# Side-chain replacements in a minibinder against an IS110 family transposase

The target was an IS110 family transposase from Gammaproteobacteria.

Target sequence: MSSWVGIDVSKNTLAVWVRPSGVNFIVCNSSEGHQALLLNLAEIQVERVLLEATGGYERAVMGCLAQAGHLVVRINPRRARAFAQAMGKLVKTDPVDAGVLAHLAQVIEPSACQPVSLARD

Starting binder sequence: SLRAELKEALREFIELMRSFAEKNIRYPGSSSPDLGPGWYIDLDNDDDEEFDRREASLLKRIEELRAAL

Structure prediction before any mutation:
Amino acid sequence: MSSWVGIDVSKNTLAVWVRPSGVNFIVCNSSEGHQALLLNLAEIQVERVLLEATGGYERAVMGCLAQAGHLVVRINPRRARAFAQAMGKLVKTDPVDAGVLAHLAQVIEPSACQPVSLARD
Amino acid sequence: SLRAELKEALREFIELMRSFAEKNIRYPGSSSPDLGPGWYIDLDNDDDEEFDRREASLLKRIEELRAAL
Repeated sequence: MSSWVGIDVSKNTLAVWVRPSGVNFIVCNSSEGHQALLLNLAEIQVERVLLEATGGYERAVMGCLAQAGHLVVRINPRRARAFAQAMGKLVKTDPVDAGVLAHLAQVIEPSACQPVSLARD
Repeated sequence: SLRAELKEALREFIELMRSFAEKNIRYPGSSSPDLGPGWYIDLDNDDDEEFDRREASLLKRIEELRAAL
């Protein structure tokens, strides 16, 4: 069963959300936390991992995920917020969370294999 | 109807995001030293003014349609 992952990257923590299951967890933004992340993701079929650019805090985990063979998407925070607003998922003051990032990971599929997720509404 | 227009505007926004992602695919062997080997998509690119204009226009239209519903 396919899954899509969003990661909210901070200096010291990674908040992880798995779609569509809704599984979520937090690991440290450290070598040890990155290994724990990889172990969790190895148990599921991950299609894409999406995270926001955070001025450098994302680089190590992004490299770690890519080296493990995951397709990683890095997005500008302004674009992630625009997406959240477009989907109606963001109240004006709310931060973009890992769940919204996981949703974005799902919708940016290659054009040849486009799901029509909006049509299911 | 307004709901149909909103649904179409959302579809257009998703297609814009997919198009941008396809333009920014980085393949194995062409990686940045910062990211290492592997496939990735870099949507942190601020150098696409056309994309930025289209994104802003579609978002504004979507927000107007939601407000009208």

All structures and binding outcomes described here were computed rather than measured.

## 1. Arg18His

What Arg18His did to predicted binding was weaken it. In the binder's first helix, Arg18 had hydrogen-bonded to the backbone of target Val107. Histidine kept that bond, added another to the backbone of target Glu109 and lay against Ile108, so the contacts did not explain the loss. The starting design was retained.

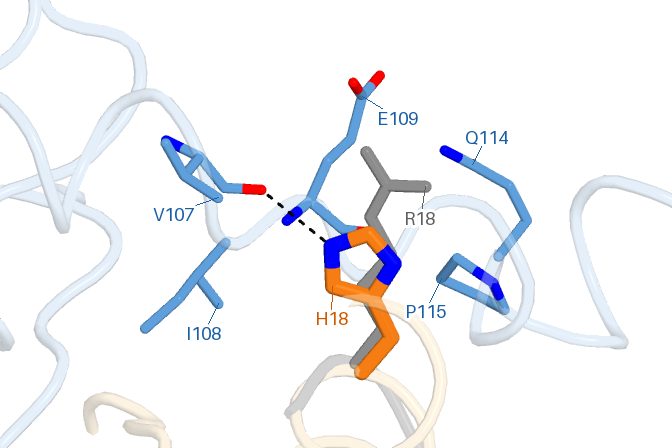
Arg18His near target Val107, Ile108 and Glu109, with the old side chain in gray, the new one in orange and target residues in blue. Throughout, dashed lines are the polar contacts of just the one model drawn; the text counts only contacts that most of the models share.

## 2. Phe20Glu + Asp34Pro + Pro37Tyr

For Phe20Glu + Asp34Pro + Pro37Tyr, the predicted outcome was essentially unchanged affinity. Glu20, in the binder's first helix, formed a salt bridge with target Arg79, while binder Asp52 lost its own. In the binder's loop, Pro34 gave up a salt bridge to target Arg59, and Tyr37 kept the contact with target Gln67. Gains and losses may have cancelled, and the variant was not kept.

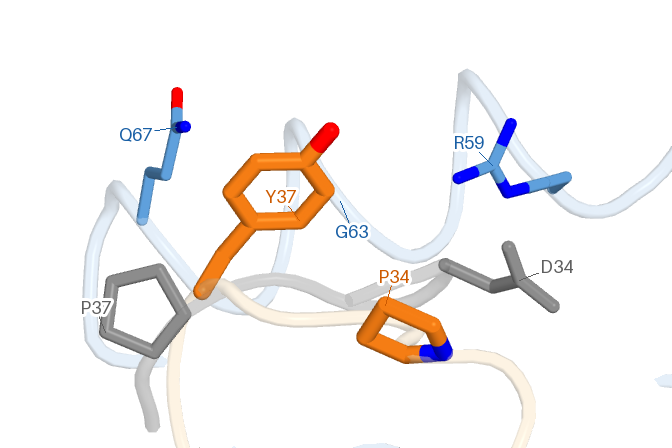
Pro37Tyr and Asp34Pro with target Arg59, Gly63 and Gln67.

## 3. Trp39Arg

In the presence of Trp39Arg, modelled binding appeared enhanced. Both residues rested against target Leu71 from the binder's strand, but arginine also made a backbone hydrogen bond with target Val72. Its neighbours Tyr40 and Ile41 gained contacts with target Ala66 and Leu71, respectively. The more flexible side chain probably let the two strands pair more fully. This variant became the best design so far.

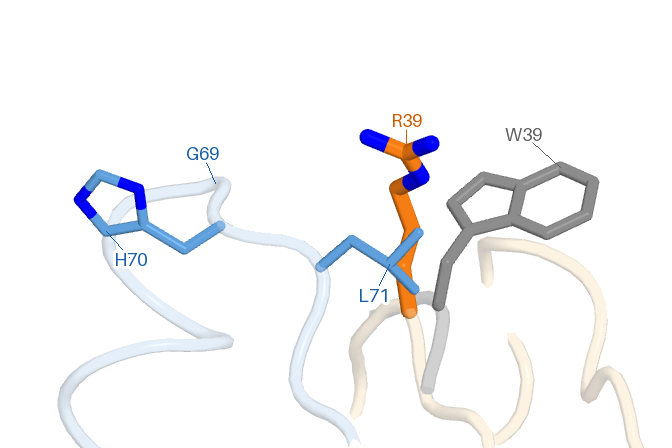
Trp39Arg beside target Gly69, His70 and Leu71.

## 4. Asp42Asn

Asp42Asn left predicted binding much as it was. Neutralising this strand residue removed its salt bridge with target Arg74, while binder Leu43 and Asp44 gained backbone hydrogen bonds to the target. Either the bridge contributed little or these bonds made up for it. Asp42 was retained.

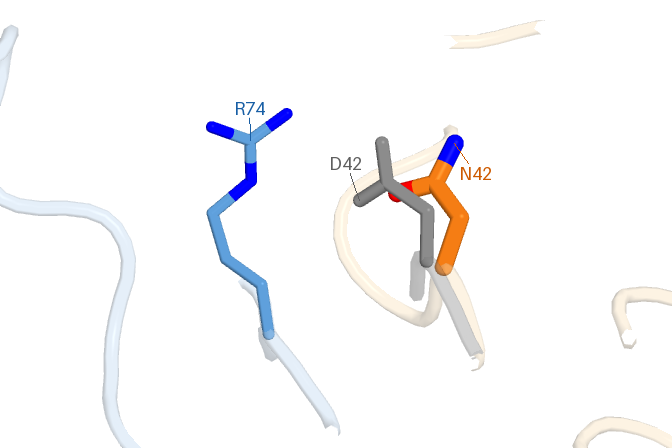
Asp42Asn beside target Arg74.

## 5. Ala56Asp

The predicted outcome of Ala56Asp was no appreciable change in affinity. Neither residue at this position in the binder's second helix made a lasting contact with the target, which probably explained why the added charge was tolerated. The replacement was not carried forward.

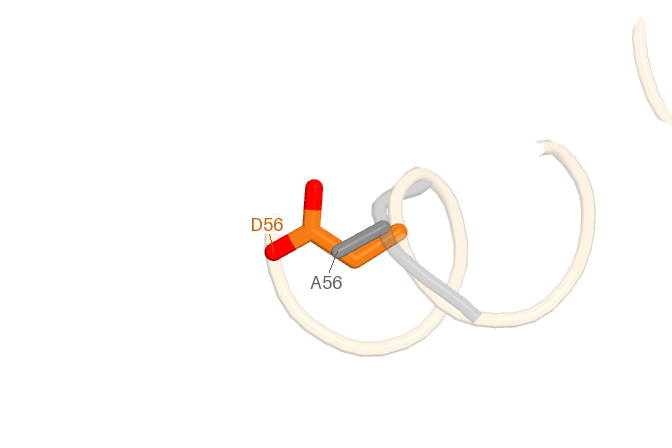
Ala56Asp, with no target residue near enough to be drawn.

## 6. Ile14Phe + Met17Phe + Glu63Gln

With Ile14Phe + Met17Phe + Glu63Gln present, predicted binding appeared stronger. In the binder's first helix, Met17 had only grazed target Ile75 and Leu104, whereas Phe17 packed against both, as well as Arg79 and Phe83. Binder Phe14 kept the contacts with target Met87 and Val107 and added Phe83 and Leu118. Position 63, in the second helix, stayed peripheral. The rings plausibly filled a hydrophobic patch, although this variant could not apportion the credit. All three replacements joined Trp39Arg in the best design so far.

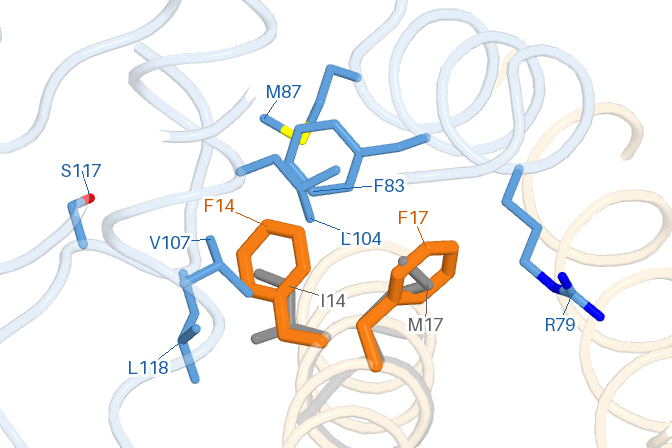
Ile14Phe and Met17Phe among target Arg79, Phe83, Met87, Leu104, Val107 and Leu118.

## 7. Phe17Tyr + Ala21Leu + Asp44Glu

The effect of Phe17Tyr + Ala21Leu + Asp44Glu was to weaken computed binding. Binder Tyr17 hydrogen-bonded to the backbone of target Arg79 but lost contact with Ile75, while binder Leu21 stayed on target Ile108. In the loop after the binder's strand, Glu44 paired with target Arg74 but approached the like charge of target Glu58. A hydroxyl in a nonpolar site or charge repulsion could have been responsible. None of the three was kept.

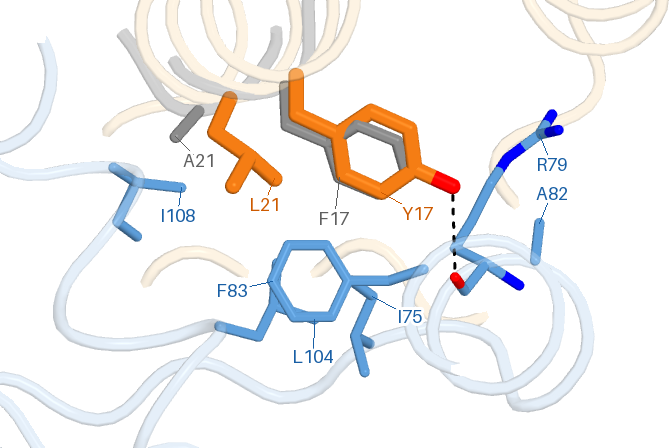
Phe17Tyr and Ala21Leu with target Ile75, Arg79, Phe83, Leu104 and Ile108.

## 8. Phe17Val

For Phe17Val, the prediction was a large loss of affinity. Valine touched target Phe83 and Ile108 but no longer reached Ile75, Arg79 or Leu104. Because valine is also nonpolar, the result suggested that this site needed a side chain large enough to span the patch. Phe17 was retained.

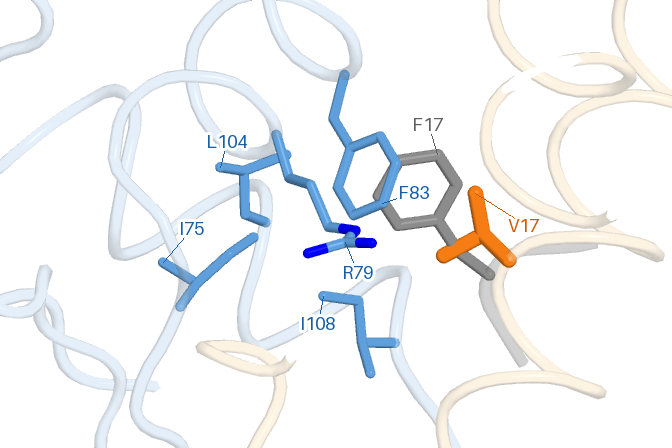
Phe17Val among target Ile75, Arg79, Phe83, Leu104 and Ile108.

## 9. Leu35Val + Ile41Glu + Leu59Lys

In the presence of Leu35Val + Ile41Glu + Leu59Lys, modelled binding appeared diminished. The shorter Val35 in the binder's loop kept target Met62 but lost Arg59 and Arg74. Binder Glu41 preserved the strand pairing and gained a salt bridge with target Arg48. Lys59, in the second helix, hydrogen-bonded to target Gln85 but left Ala86. The new polar contacts apparently did not repay the lost nonpolar packing, and the variant was set aside.

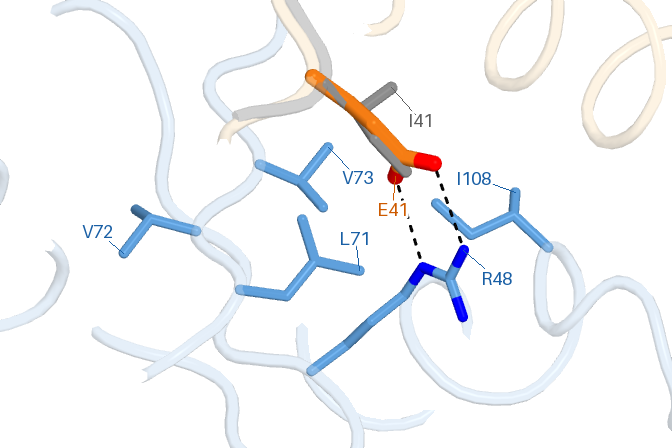
Ile41Glu with target Arg48, Leu71, Val72 and Val73.

## 10. Phe14Ile

What Phe14Ile did to predicted binding was leave it about the same. Restoring the original isoleucine kept the contacts with target Met87 and Val107 and lost those with Phe83 and Leu118. The gain in variant 6 therefore probably owed more to Met17Phe, although Glu63Gln was never tested alone. Phe14 stayed in the design.

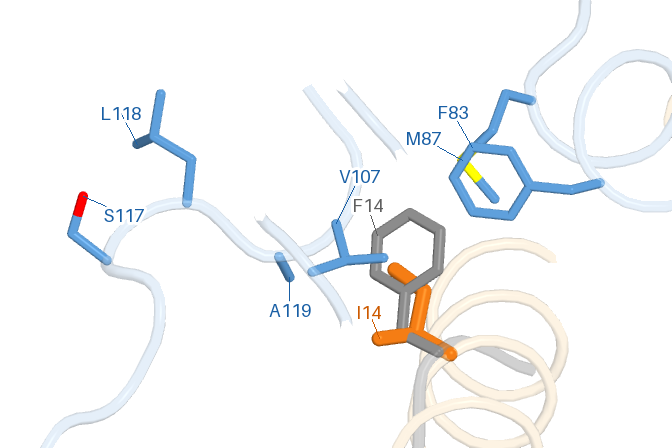
Phe14Ile near target Phe83, Met87, Val107 and Leu118.

## 11. Asp44Asn

The computed outcome for Asp44Asn was no real change in affinity. This loop residue remained against target Ala53 and exchanged a backbone hydrogen bond to target Asn76 for contact with Arg74. Its negative charge seemed dispensable, but the replacement was not adopted.

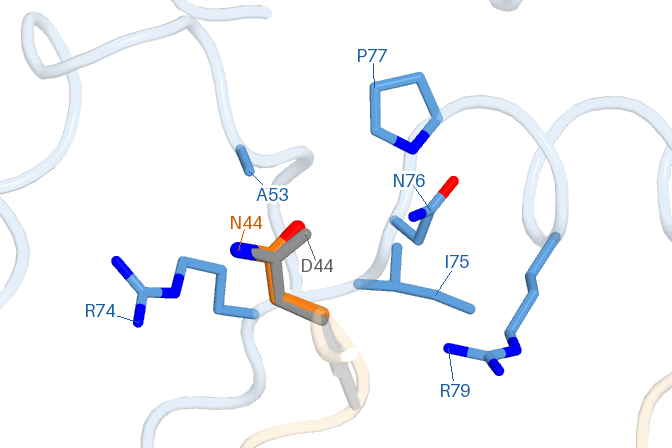
Asp44Asn with target Ala53, Arg74 and Asn76.

## 12. Leu10Phe + Asp52Tyr + Arg66Met

With Leu10Phe + Asp52Tyr + Arg66Met, predicted binding appeared weaker. Phe10, in the first helix, added contact with target Met87. In the second helix, Tyr52 lay against target Arg78 and Arg79 without the aspartate's salt bridges, and Met66 lost the arginine's hydrogen bonds to the backbone of target Ala86 and Met87. Either polar loss could have outweighed the added packing. The variant was discarded.

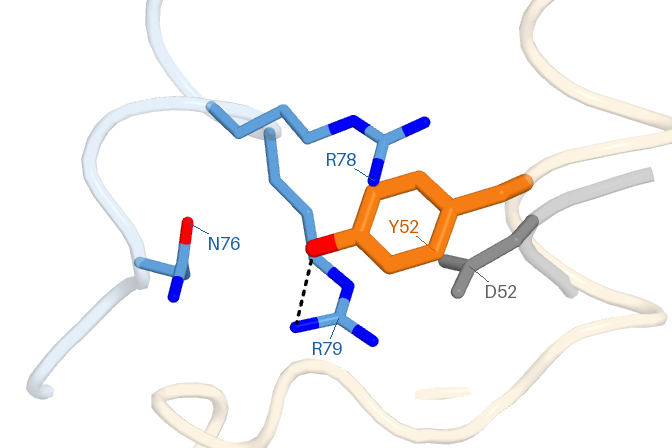
Asp52Tyr beside target Asn76, Arg78 and Arg79.

## 13. Ala21Thr + Arg39Asn + Asp42Ser

Together, Ala21Thr + Arg39Asn + Asp42Ser weakened modelled binding. Binder Thr21 still touched target Ile108, and binder Asn39 preserved the contacts with target Leu71 and Val72. Binder Ser42 lost the salt bridge to target Arg74, but that loss had been tolerated in variant 4. The contacts identified no clear cause, and the best design so far was unchanged.

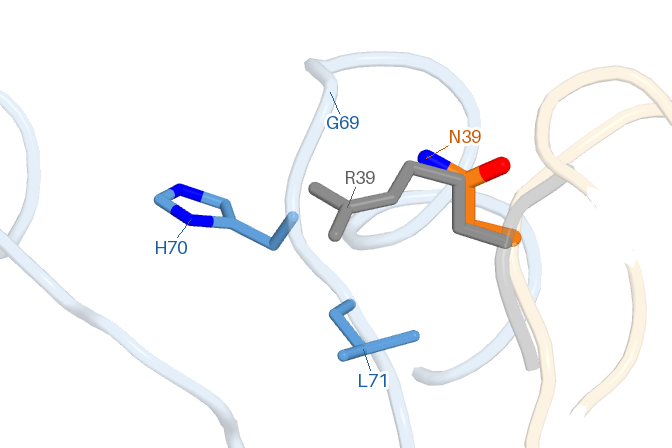
Arg39Asn beside target Gly69, His70 and Leu71.

## 14. Asp42Trp

For Asp42Trp, the predicted outcome was roughly equal affinity. Tryptophan traded the salt bridge with target Arg74 for packing against that residue and Met62. Binder Asp44 took over the bridge, while binder Phe17 lost contact with target Arg79 and Phe83. These shifts may have balanced, and Asp42 was kept.

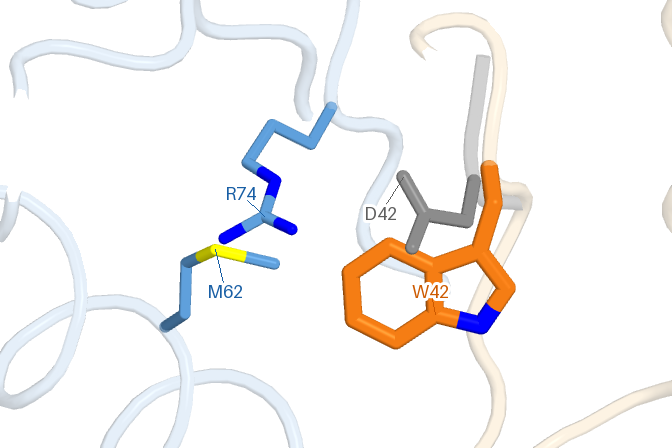
Asp42Trp with target Met62 and Arg74.

## 15. Arg66Val

In the presence of Arg66Val, computed binding appeared reduced. Valine touched target Lys89 and Leu90, but its side chain could not donate the hydrogen bonds that arginine had made to the backbone of target Ala86 and Met87. Those residues end a helix, where exposed carbonyls suit a positively charged donor. Losing this cap probably explained the result and may have contributed in variant 12. Arg66 was retained.

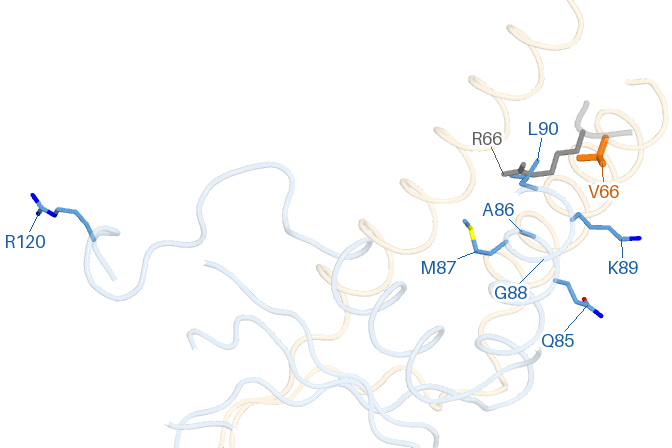
Arg66Val near target Ala86, Met87, Gly88, Lys89 and Leu90.

## 16. Lys7Glu + Arg18Lys + Arg39Trp

What Lys7Glu + Arg18Lys + Arg39Trp did to predicted binding was weaken it. In the first helix, Glu7 lost contact with target Ala119, and Lys18 lacked the hydrogen bond to the backbone of target Val107. Returning tryptophan to the strand removed the backbone bond with target Val72. This agreed with variant 3, although any of the three could have contributed, and none was kept.

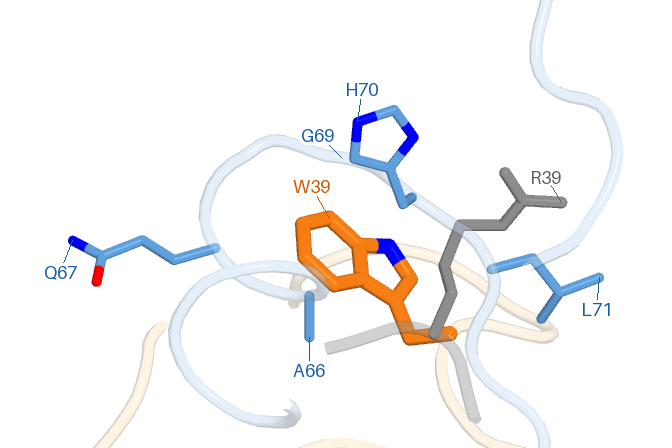
Arg39Trp near target Ala66, His70 and Leu71.

## 17. Leu10Met + Leu35Arg + Glu55Phe

The predicted outcome of Leu10Met + Leu35Arg + Glu55Phe was a loss of affinity. Binder Met10 added contact with target Met87, but binder Arg35 left the site that leucine had occupied among target Arg59, Met62 and Arg74, possibly through charge repulsion. Nearby, binder Arg39 lost its pairing with target Val72. Phe55, in the second helix, gave up a salt bridge to target Arg78. These effects could not be separated, and the variant was dropped.

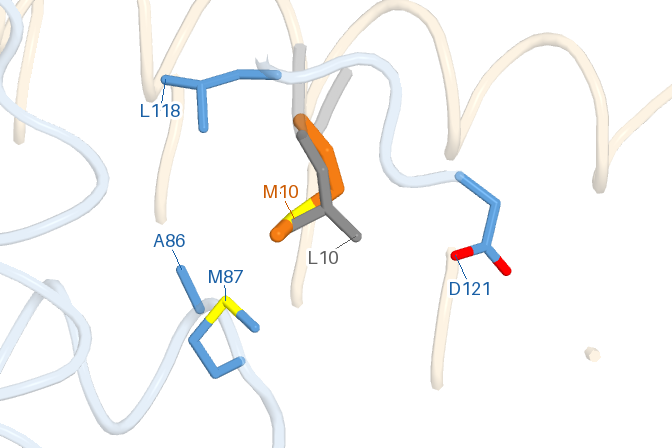
Leu10Met with target Ala86, Met87 and Leu118.

## 18. Phe20Asp

With Phe20Asp in place, modelled binding appeared diminished. Aspartate replaced the ring's packing against target Arg79 with a salt bridge, and binder Leu43 lost its backbone hydrogen bond to that arginine. Glutamate had been tolerated here alongside other replacements in variant 2, so aspartate's shorter reach may have mattered more than its charge. Phe20 was retained.

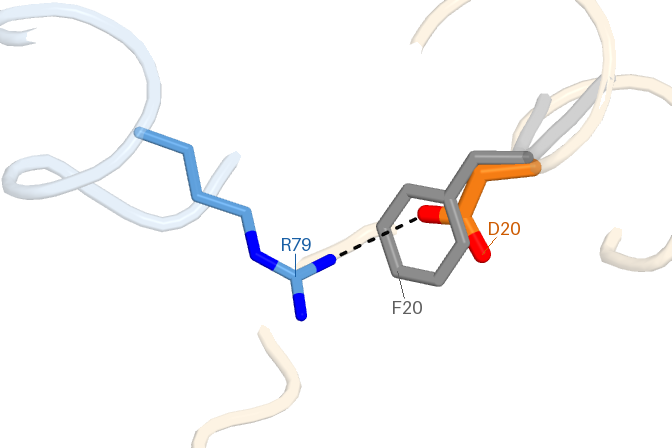
Phe20Asp beside target Arg79.

## 19. Tyr40Ile

The effect of Tyr40Ile was to weaken predicted binding. From the binder's strand, isoleucine still touched target Met62 and Ala66 but no longer Val72. In the preceding loop, binder Leu35 lost target Met62 and Arg74, and binder Asp34 lost its salt bridge to the latter. The tyrosine ring seemed both to cover the target and to support that loop, and it was kept.

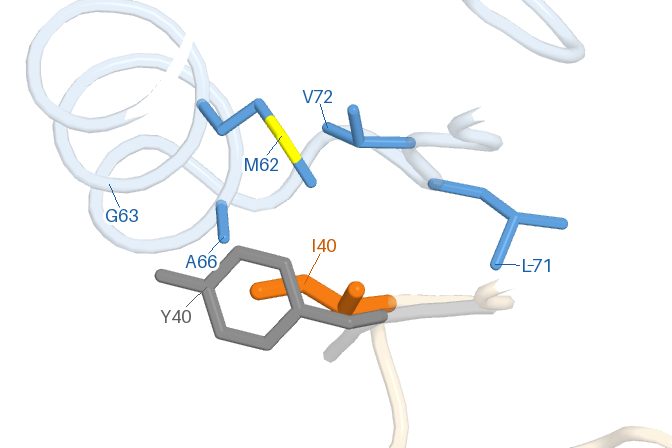
Tyr40Ile among target Met62, Ala66 and Val72.

## The final design and the preferences of the target

The best design overall was variant 6, which carried Ile14Phe + Met17Phe + Trp39Arg + Glu63Gln. Its predicted binding was far better than that of the starting design, and its interface was modelled with confidence.

Final binder sequence: SLRAELKEALREFFELFRSFAEKNIRYPGSSSPDLGPGRYIDLDNDDDEEFDRREASLLKRIQELRAAL

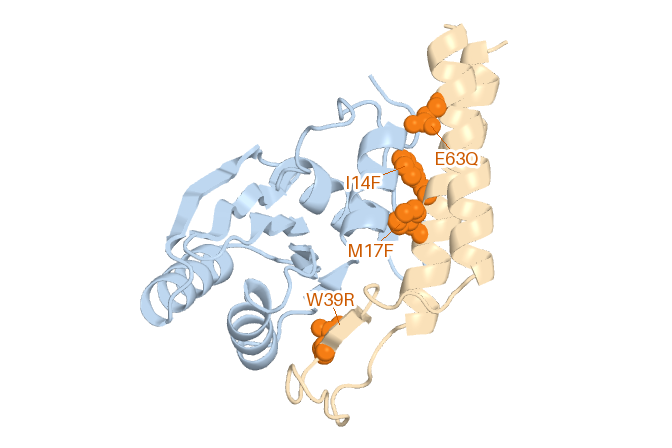
The whole final complex, with the target in pale blue, the binder in pale orange and the side chains that differ from the start as orange spheres.

The predictions favoured a large nonpolar ring at binder position 17, set against target Ile75, Arg79, Phe83 and Leu104. They also favoured backbone pairing of binder residues 39, 41 and 43 with target Val72, Arg74 and Asn76, with arginine preferred to tryptophan at 39 and tyrosine to isoleucine at 40. Around this core, the preferred binder residues were Arg18 and Arg66, donating hydrogen bonds to the target backbone, and Phe20, lying against target Arg79.

Evidence from combined replacements pointed less firmly to nonpolar side chains at binder positions 35, 41 and 59, and to acidic ones at 52 and 55 opposite target Arg78 and Arg79. Binder positions 14, 42, 44 and 56 tolerated the single replacements tried. Above all, the predictions argued against shrinking binder residue 17, and also against disturbing the strand pairing, removing the helix cap, or assuming that a new salt bridge would repay lost packing.